User: A loop tyrosine, with aspartates nearby, marks this site on a PQQ enzyme repeat protein from Planctomycetaceae, possibly shown as a single domain. The binder is a nanobody, and numbering is sequential along each chain.

Target: MSGGFLDDNAFSDQRPRRADSYQITDLLFLGFNSRVLAMDRDTGALIWSWKAPKGRSSYVAVLVDDEQLFVSIDGYTYCLDPFSGDQLWFNGLKGFGYGLPTLATAEQHTNSAGAAEMRAREQRRRNNSAQ

Starting nanobody: QVQLQESGGGLVQAGGSLRLSCAASGHTDNLLLVGWFRQAPGKEREFVGAIVLVRDSTSYADSVKDRFTISRDNAKNTVYLEMNNLKPEDTAVYYCAAAEKIARYPDPPKKYDYWGQGTQVTVSS

Modelled complex:
């Protein structure tokens, strides 16, 4: 044991703290530019990044439910491990074309309409400035 | 490559305390997870605890909860295992391990990419 001040801190540090475990709720997920990123929501530290093997799009939809991270990009669908970024499965959805998805599970959903509107506005800005 | 070196093992009487160190060197910037494991003679390697280096989020095996604490010193690339109220059944070779990914369940040894050589802890009754 070190000196008296640190000994007091050492005693309090011996107790387990329920919030000490790293949880799915500690992560923030971002999808954009053909990538999905995971960040620590409190510190902003990058935990992992993943680049889609197929699909190129500025818009990448993500949905986390029950420790699965679903990704839709350019008509392709992936599932990632939300802690490691490892790809768990892929479905190309051959024959269904390309579009902006809405992702949903029984418990939650994304709102892709806002992303589509922002892309349409950005495309109009680019067209106007290209003159 | 990452190299891990444990230190701080030794002989201690039951009820006593030890602090183990795991010093990391090499390409350590991508490490996100450090775990402690132990292996008693004739037994399989078992999980002791882990720390996620982003925010010092810790988890522990039930057998060591409330007695062991994992912490770190970022400036020294060192993770500590502080062991208190040691018991004879804590006698084992202790290994640190590190990974470049976090995991939902940090207890499988296969989650870890790098391993130290181990340090002996012996707790006499």

How do they meet?

Advisor: The binder's CDR2 lies against that tyrosine, target Y22, and the acidic D26, D40 and D42. CDR3 also reaches Y22, along with target I47, F83, E67 and D86. Every structure and outcome here comes from a computer model, with nothing measured in an assay. Each step makes substitutions in the working design, the best binder so far.

User: Step 1 is I102Y. In CDR3, I102 packs against target Y22, I47 and F83. Is predicted binding tighter, looser or the same?

Advisor: Far looser, with no reliable pose. Tyrosine's rigid ring and polar hydroxyl probably fit this hydrophobic patch poorly. The start remains the working design.

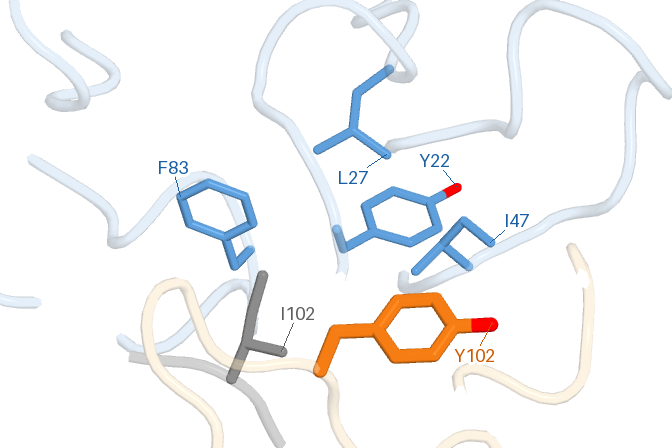
I102Y beside target Y22, I47 and F83, with the old side chain gray, the new one orange and target residues blue. Each close-up shows one of several predicted models, with close polar atoms joined by dashes; the text goes by what most predictions agree on, which may be fewer bonds.

User: Step 2 is R55K+T58D+K101R. In CDR2, R55 forms salt bridges with target D26, D40 and D42, and T58 grazes D20 and S21. In CDR3, K101 pairs with target D86. Claim: this variant binds better. Agree?

Advisor: Disagree; it is predicted to bind far worse, and no dependable complex emerges. D58 might repel target D20, but the substitutions cannot be judged separately here.

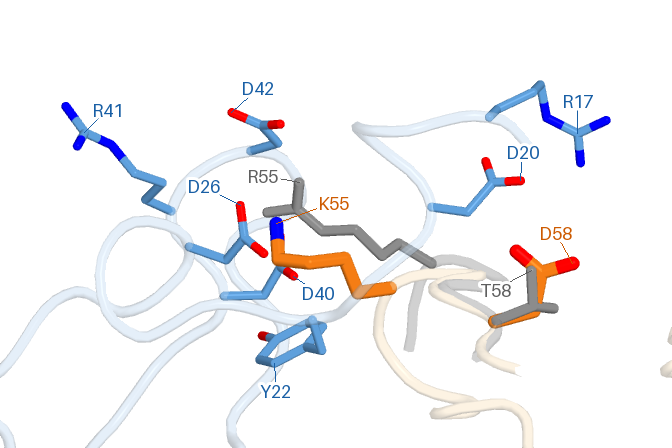
R55K and T58D near target D20, D26, D40 and D42.

User: Step 3 is R55K alone. Besides its salt bridges, R55 packs on target Y22, D26 and D42. Would binding differ?

Advisor: Yes, it is predicted to be stronger. K55 keeps the salt bridges and packs on target Y22, D26 and D40. Its compact charged tip may fit among the carboxylates better than arginine's broad one. R55K is carried forward, and step 2's failure now points to T58D, K101R or the combination.

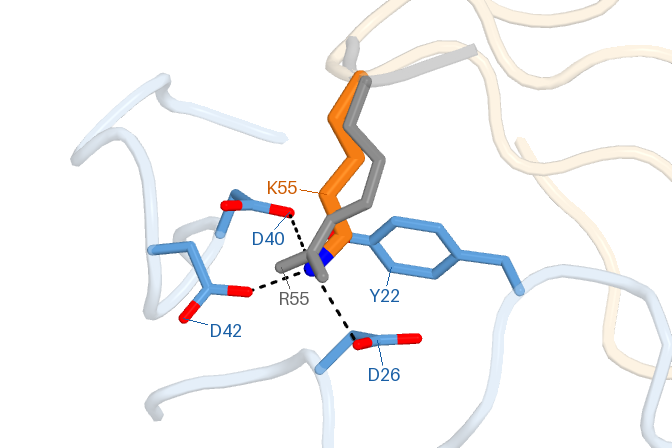
R55K among target Y22, D26, D40 and D42.

User: Step 4 is L33I+S59D+I102L. L33 in CDR1 has no steady contact, S59 in CDR2 rests on target D20 and S21, and I102 meets Y22, I47 and F83. Your verdict?

Advisor: Tighter, as modelled, and all are carried forward. The pose shifts: D59 hydrogen-bonds to target S21 and packs on P16, and binder Y105 gains target R15. L102 keeps the same partners, while I33 stays out of contact. The new hydrogen bond and leucine's different branching may help, but neither is isolated.

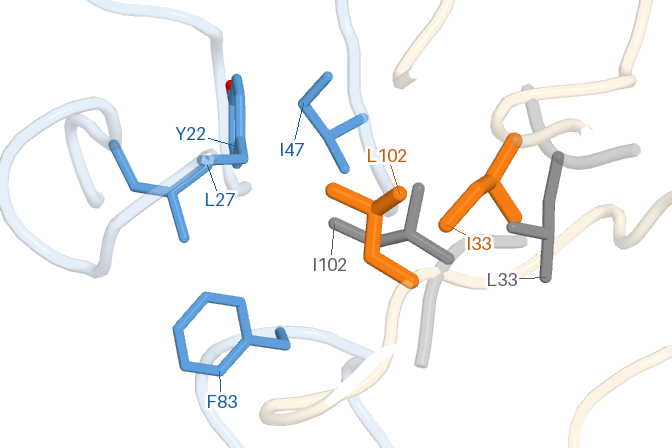
I102L and L33I, with target Y22, L27, I47 and F83.

User: Step 5 is A103V, where the CDR3 alanine just brushes target F83. Suppose I call this a better binder?

Advisor: I disagree; the prediction is worse. Valine still only brushes F83, while the pose moves and binder R104 and Y105 lose their packing on target E67 and R15. The branched side chain may distort the loop, so alanine stays.

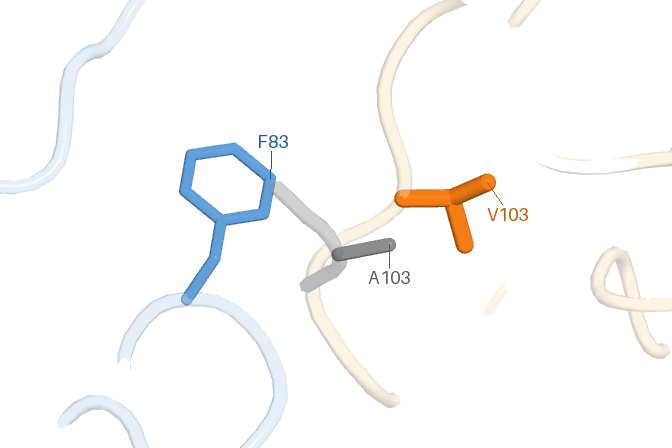
A103V next to target F83.

User: Step 6 is V54G+K55R+L102M. V54 in CDR2 packs on target D40, A45 and I47, K55 pairs with the aspartates, and L102 sits on the hydrophobic patch. Any difference in binding?

Advisor: Yes, it is predicted to be much weaker, with no trustworthy pose. Glycine removes a packing side chain, arginine undoes an earlier gain, and methionine adds flexibility. Any could contribute, and none is kept.

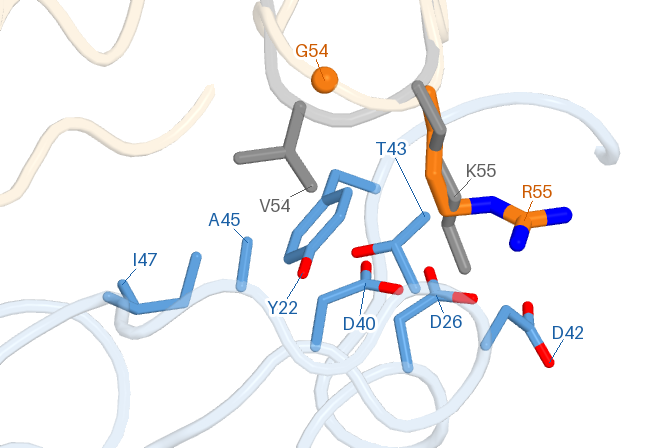
K55R and V54G near target D26, D40, D42 and I47.

User: Step 7 is V52I+D59F+Y105W. V52 in CDR2 touches target Y22, D59 hydrogen-bonds to S21, and Y105 in CDR3 lies on R15. Tighter, looser or the same?

Advisor: Much looser in the prediction, which finds no convincing placement. Every side chain grows, and phenylalanine cannot make the bond to target S21. Crowding is plausible, though the culprit is unresolved.

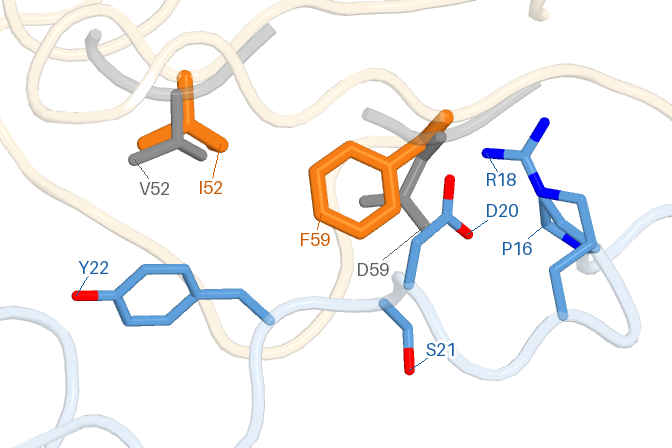
D59F and V52I near target P16, S21 and Y22.

User: Step 8 is L32I+R104S+D107Q. L32 in CDR1 contacts target I47. In CDR3, R104 pairs with target E67 and packs on F83, and D107 touches P16. Claim: binding improves. Agree?

Advisor: Disagree; computed binding is far worse. In a shifted pose, I32 keeps target I47, S104 hydrogen-bonds to D81 and Q107 grazes F11. Binder L102 loses target I47, and Y105 loses R15. Serine has neither arginine's charge nor its reach, making the lost salt bridge a likely contributor.

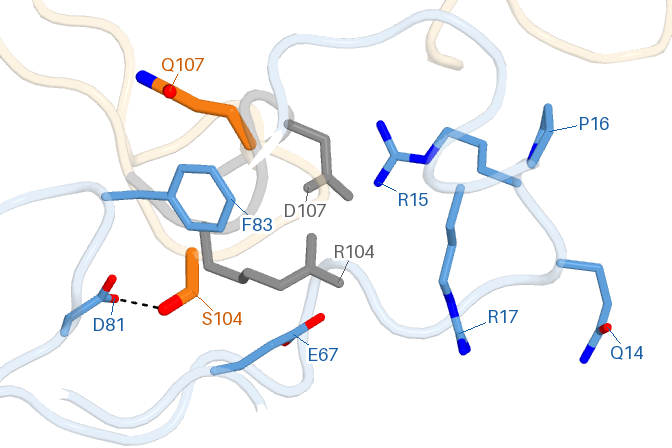
R104S and D107Q near target P16, E67, D81 and F83.

User: Step 9 is K111L, at a CDR3 lysine with no steady target contact. Would it bind any differently?

Advisor: No, essentially no differently in the model. Leucine makes no steady contact either, which probably explains it. The working design is unchanged.

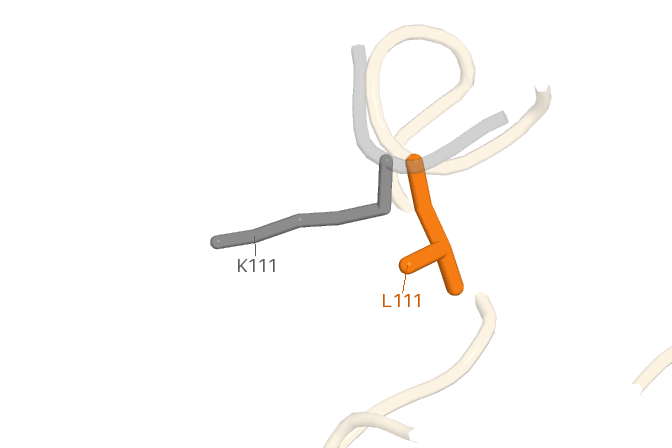
K111L, with no target residue close enough to draw.

User: Step 10 is K55R+D59S+P106L. K55 pairs with the target aspartates, D59 bonds to S21, and P106 in CDR3 rests on P16. What is the verdict?

Advisor: Predicted looser. R55 keeps the salt bridges, S59 barely reaches target A19 and D20, and L106 packs along A19 to S21, with a backbone hydrogen bond to A19. The binder shifts and gains other contacts on that loop, but L32, S57 and Y105 lose their packing on target I47, Y22 and R15. The trade appears unfavorable.

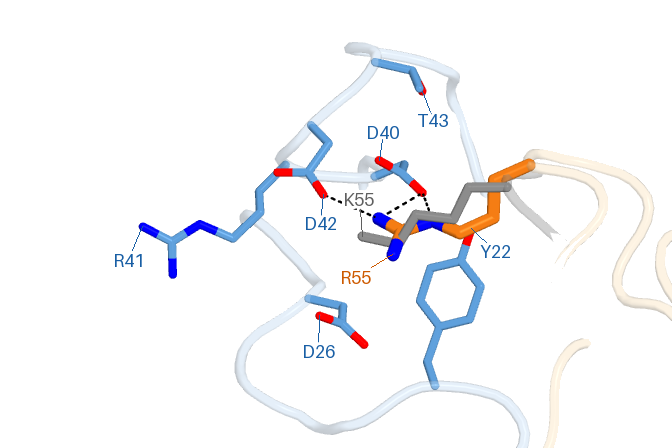
K55R beside target Y22, D26, D40 and D42.

User: Step 11 is S57G+D59E+L102F. S57 in CDR2 packs on target Y22, D59 bonds to S21, and L102 meets Y22, I47 and F83. This binds better: agree or disagree?

Advisor: Disagree; it is modelled as far worse, without a settled pose. An aromatic ring at 102 echoes step 1, though a more flexible glycine or a longer acid could also hurt.

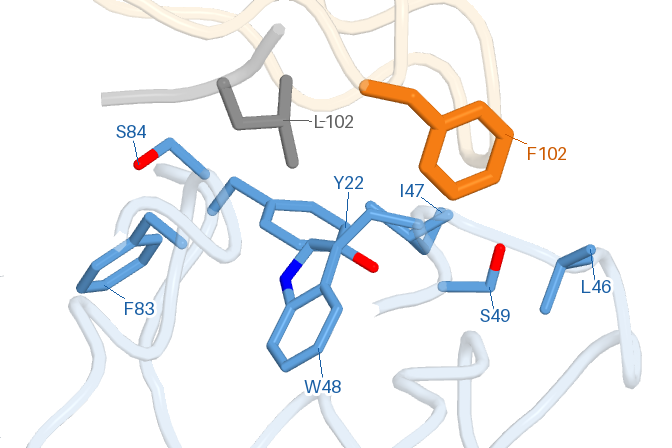
L102F near target Y22, I47 and F83.

User: Step 12 is S57E+Y105P+P106L. The old residues touch target Y22, R15 and P16, respectively. Does binding change?

Advisor: Yes, it is expected to weaken greatly, and the complex cannot be placed reliably. Moving a proline may reshape CDR3, and glutamate brings negative charge toward an acidic surface. Their separate effects are unknown.

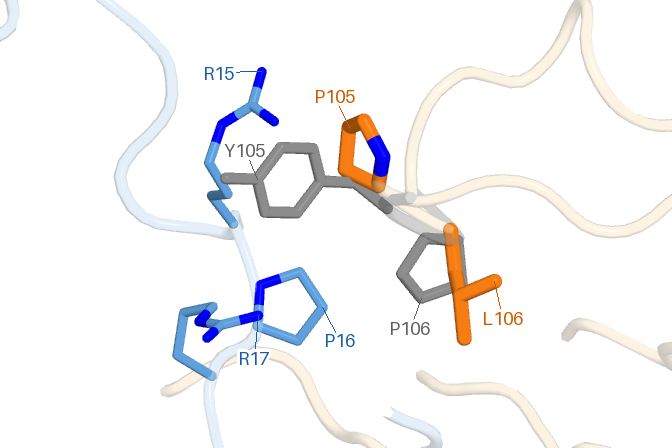
Y105P and P106L beside target R15, P16 and R17.

User: Step 13 is D107Y, replacing the aspartate that packs on target P16. Tighter, looser or unchanged?

Advisor: Looser, by prediction. Y107 only skims target S21. The pose shifts, with binder R104 gaining a salt bridge to target D81 and Y105 leaving R15. In this setting, the ring seems to disturb CDR3's packing without adding much of its own. It is not kept.

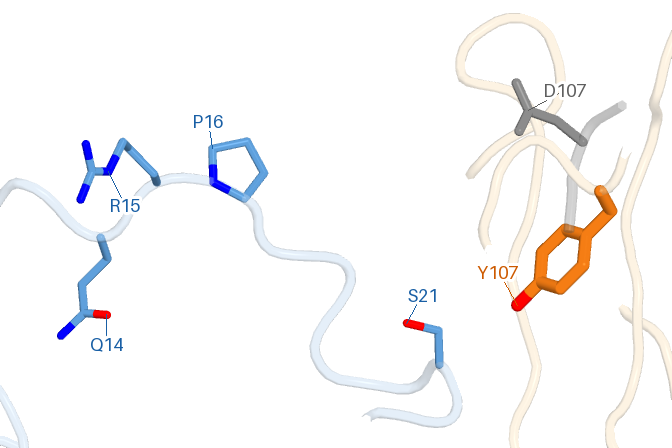
D107Y near target R15, P16 and S21.

User: Step 14 is S57N+D107Y+K111L. S57 lies on target Y22, D107 lies on P16, and K111 has no steady partner. Claim: this beats the working design. Agree?

Advisor: Agree, it is predicted to bind better and becomes the working design. N57 hydrogen-bonds to the backbone of target D20 and packs on D20, S21 and Y22, while Y107 and L111 make no steady contact. The pose shifts, bringing binder L102 onto target L27 as L32 and Y105 lose their packing. Since D107Y alone hurts and K111L alone is neutral, asparagine's amide is the likeliest source of the gain, though S57N is never tried alone.

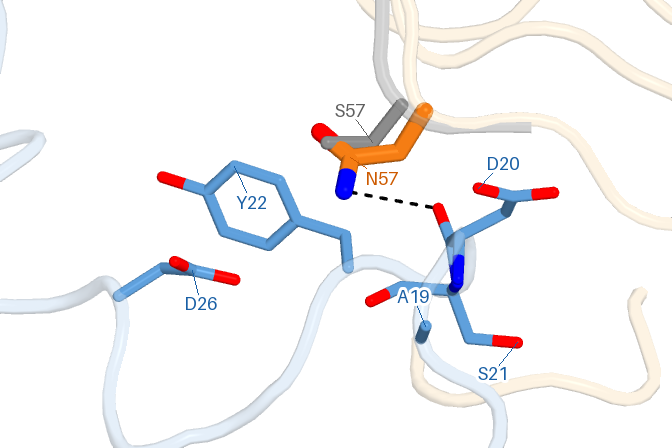
S57N against target D20, S21 and Y22.

User: Step 15 is L32V+V54L+K55R. L32 now barely reaches target I47, V54 packs on Y22, D40 and I47, and K55 sits between Y22 and the aspartates. Would binding differ?

Advisor: Yes, it is weaker in the model. V32 has no steady contact, L54 loses target D40, and R55 keeps its salt bridges but leaves Y22. Binder L102 also slips off target L27. The larger CDR2 side chains may push the binder out of position.

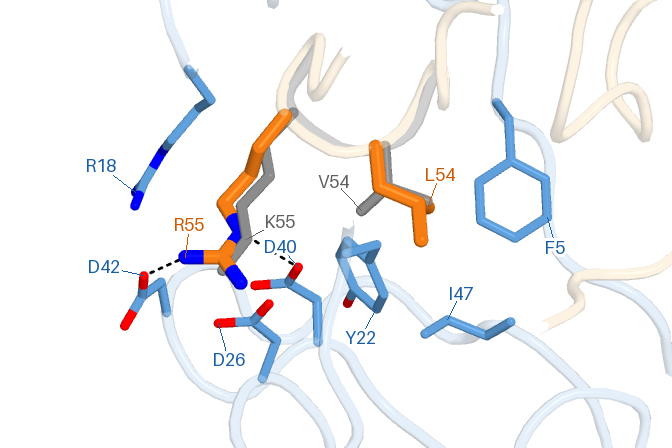
K55R and V54L near target Y22, D26, D40 and I47.

User: Step 16 is V54L+T58K+L102Y. V54 contacts target Y22, D40 and I47, T58 skims D20 and S21, and L102 packs on Y22, L27, I47 and F83. Your verdict?

Advisor: Predicted far looser, with no credible pose. Tyrosine at 102 is the main suspect because it has the same effect alone in step 1, but the others may contribute.

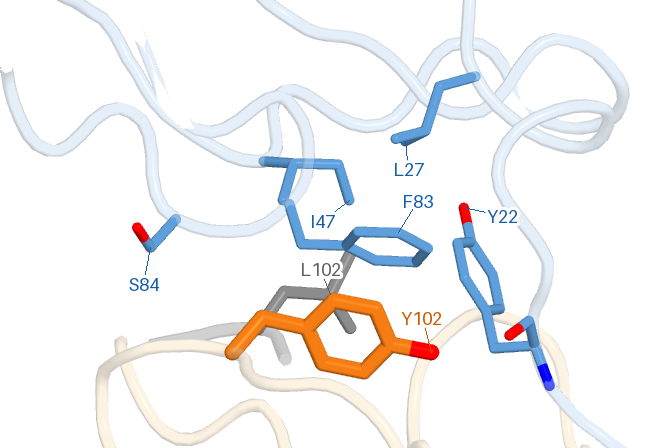
L102Y among target Y22, L27, I47 and F83.

User: Step 17 is K55R+N57H+D59S. K55 pairs with the target aspartates, N57 bonds to the D20 backbone, and D59 bonds to S21. Say I claim an improvement?

Advisor: I disagree; computed binding is worse. In the shifted pose, R55 keeps its salt bridges and bonds to the backbone of target D26, H57 to that of A19 and S21, and S59 to that of D20. These contacts do not explain the decline, although arginine's poorer showing in step 3 may be relevant.

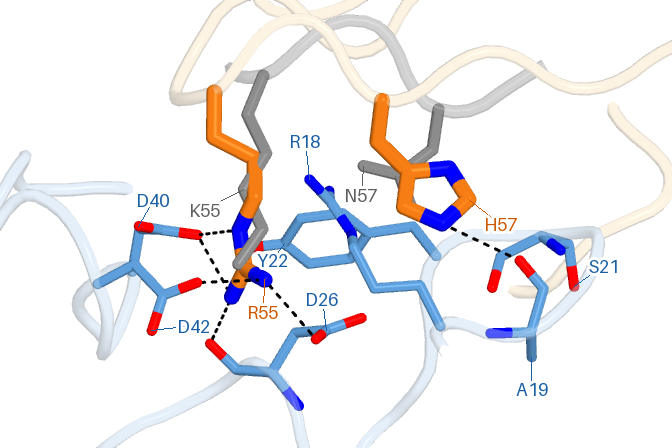
K55R and N57H near target A19, S21, Y22 and D26.

User: Step 18 is V54L+N57Y+T58S. V54 packs on target Y22, D40 and I47, N57 bonds to the D20 backbone, and T58 grazes D20 and S21. Would this bind differently?

Advisor: Yes, far more weakly, as predicted. L54 retains only target I47, Y57 packs on S21 and Y22 without the backbone bond, and S58 barely meets D20. Lost packing and hydrogen bonding probably both matter.

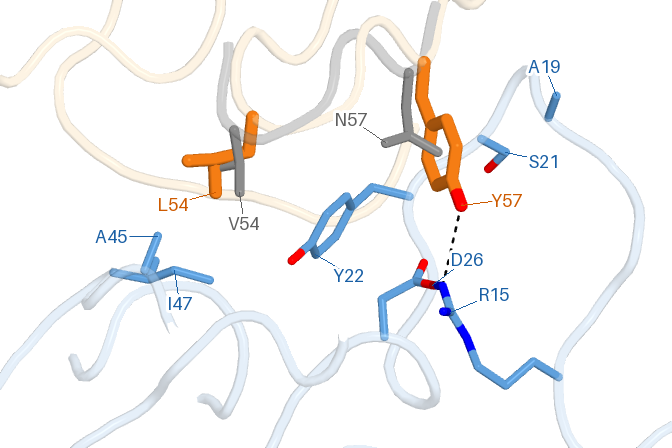
N57Y and V54L near target S21, Y22 and I47.

User: Which design comes out best overall?

Advisor: The one from step 14, carrying L33I+R55K+S57N+S59D+I102L+D107Y+K111L. It is predicted to bind far better than the start, with moderate confidence in the modelled interface.

Final nanobody: QVQLQESGGGLVQAGGSLRLSCAASGHTDNLLIVGWFRQAPGKEREFVGAIVLVKDNTDYADSVKDRFTISRDNAKNTVYLEMNNLKPEDTAVYYCAAAEKLARYPYPPKLYDYWGQGTQVTVSS

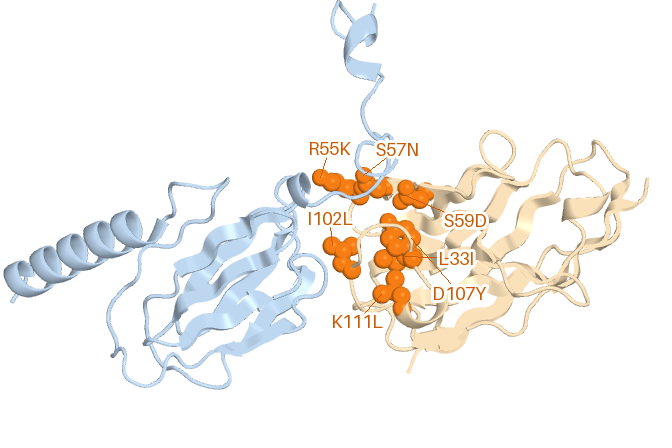
The final complex, with the target pale blue, the binder pale orange and side chains that differ from the start as orange spheres.

User: What does this target want from a binder?

Advisor: The predictions favor compact aliphatic side chains around target Y22: valines at binder 52 and 54, and leucine at 102, which also reaches target L27, I47 and F83. They favor positive charges facing the target's acids, with K55 at D26, D40 and D42, K101 at D86, and R104 at E67. Along target D20 and S21, they favor short hydrogen-bonding side chains, N57 and D59. Of these choices, only lysine over arginine at 55 is shown as a gain in isolation.

The clearest things to avoid are tyrosine at 102 and valine in place of A103. Phenylalanine at 102, glycine or leucine at 54, rings at 57 or 59 and serine at 104 also fare poorly, though only in combinations. Overall, the predictions favor a close fit with matched charges over added bulk.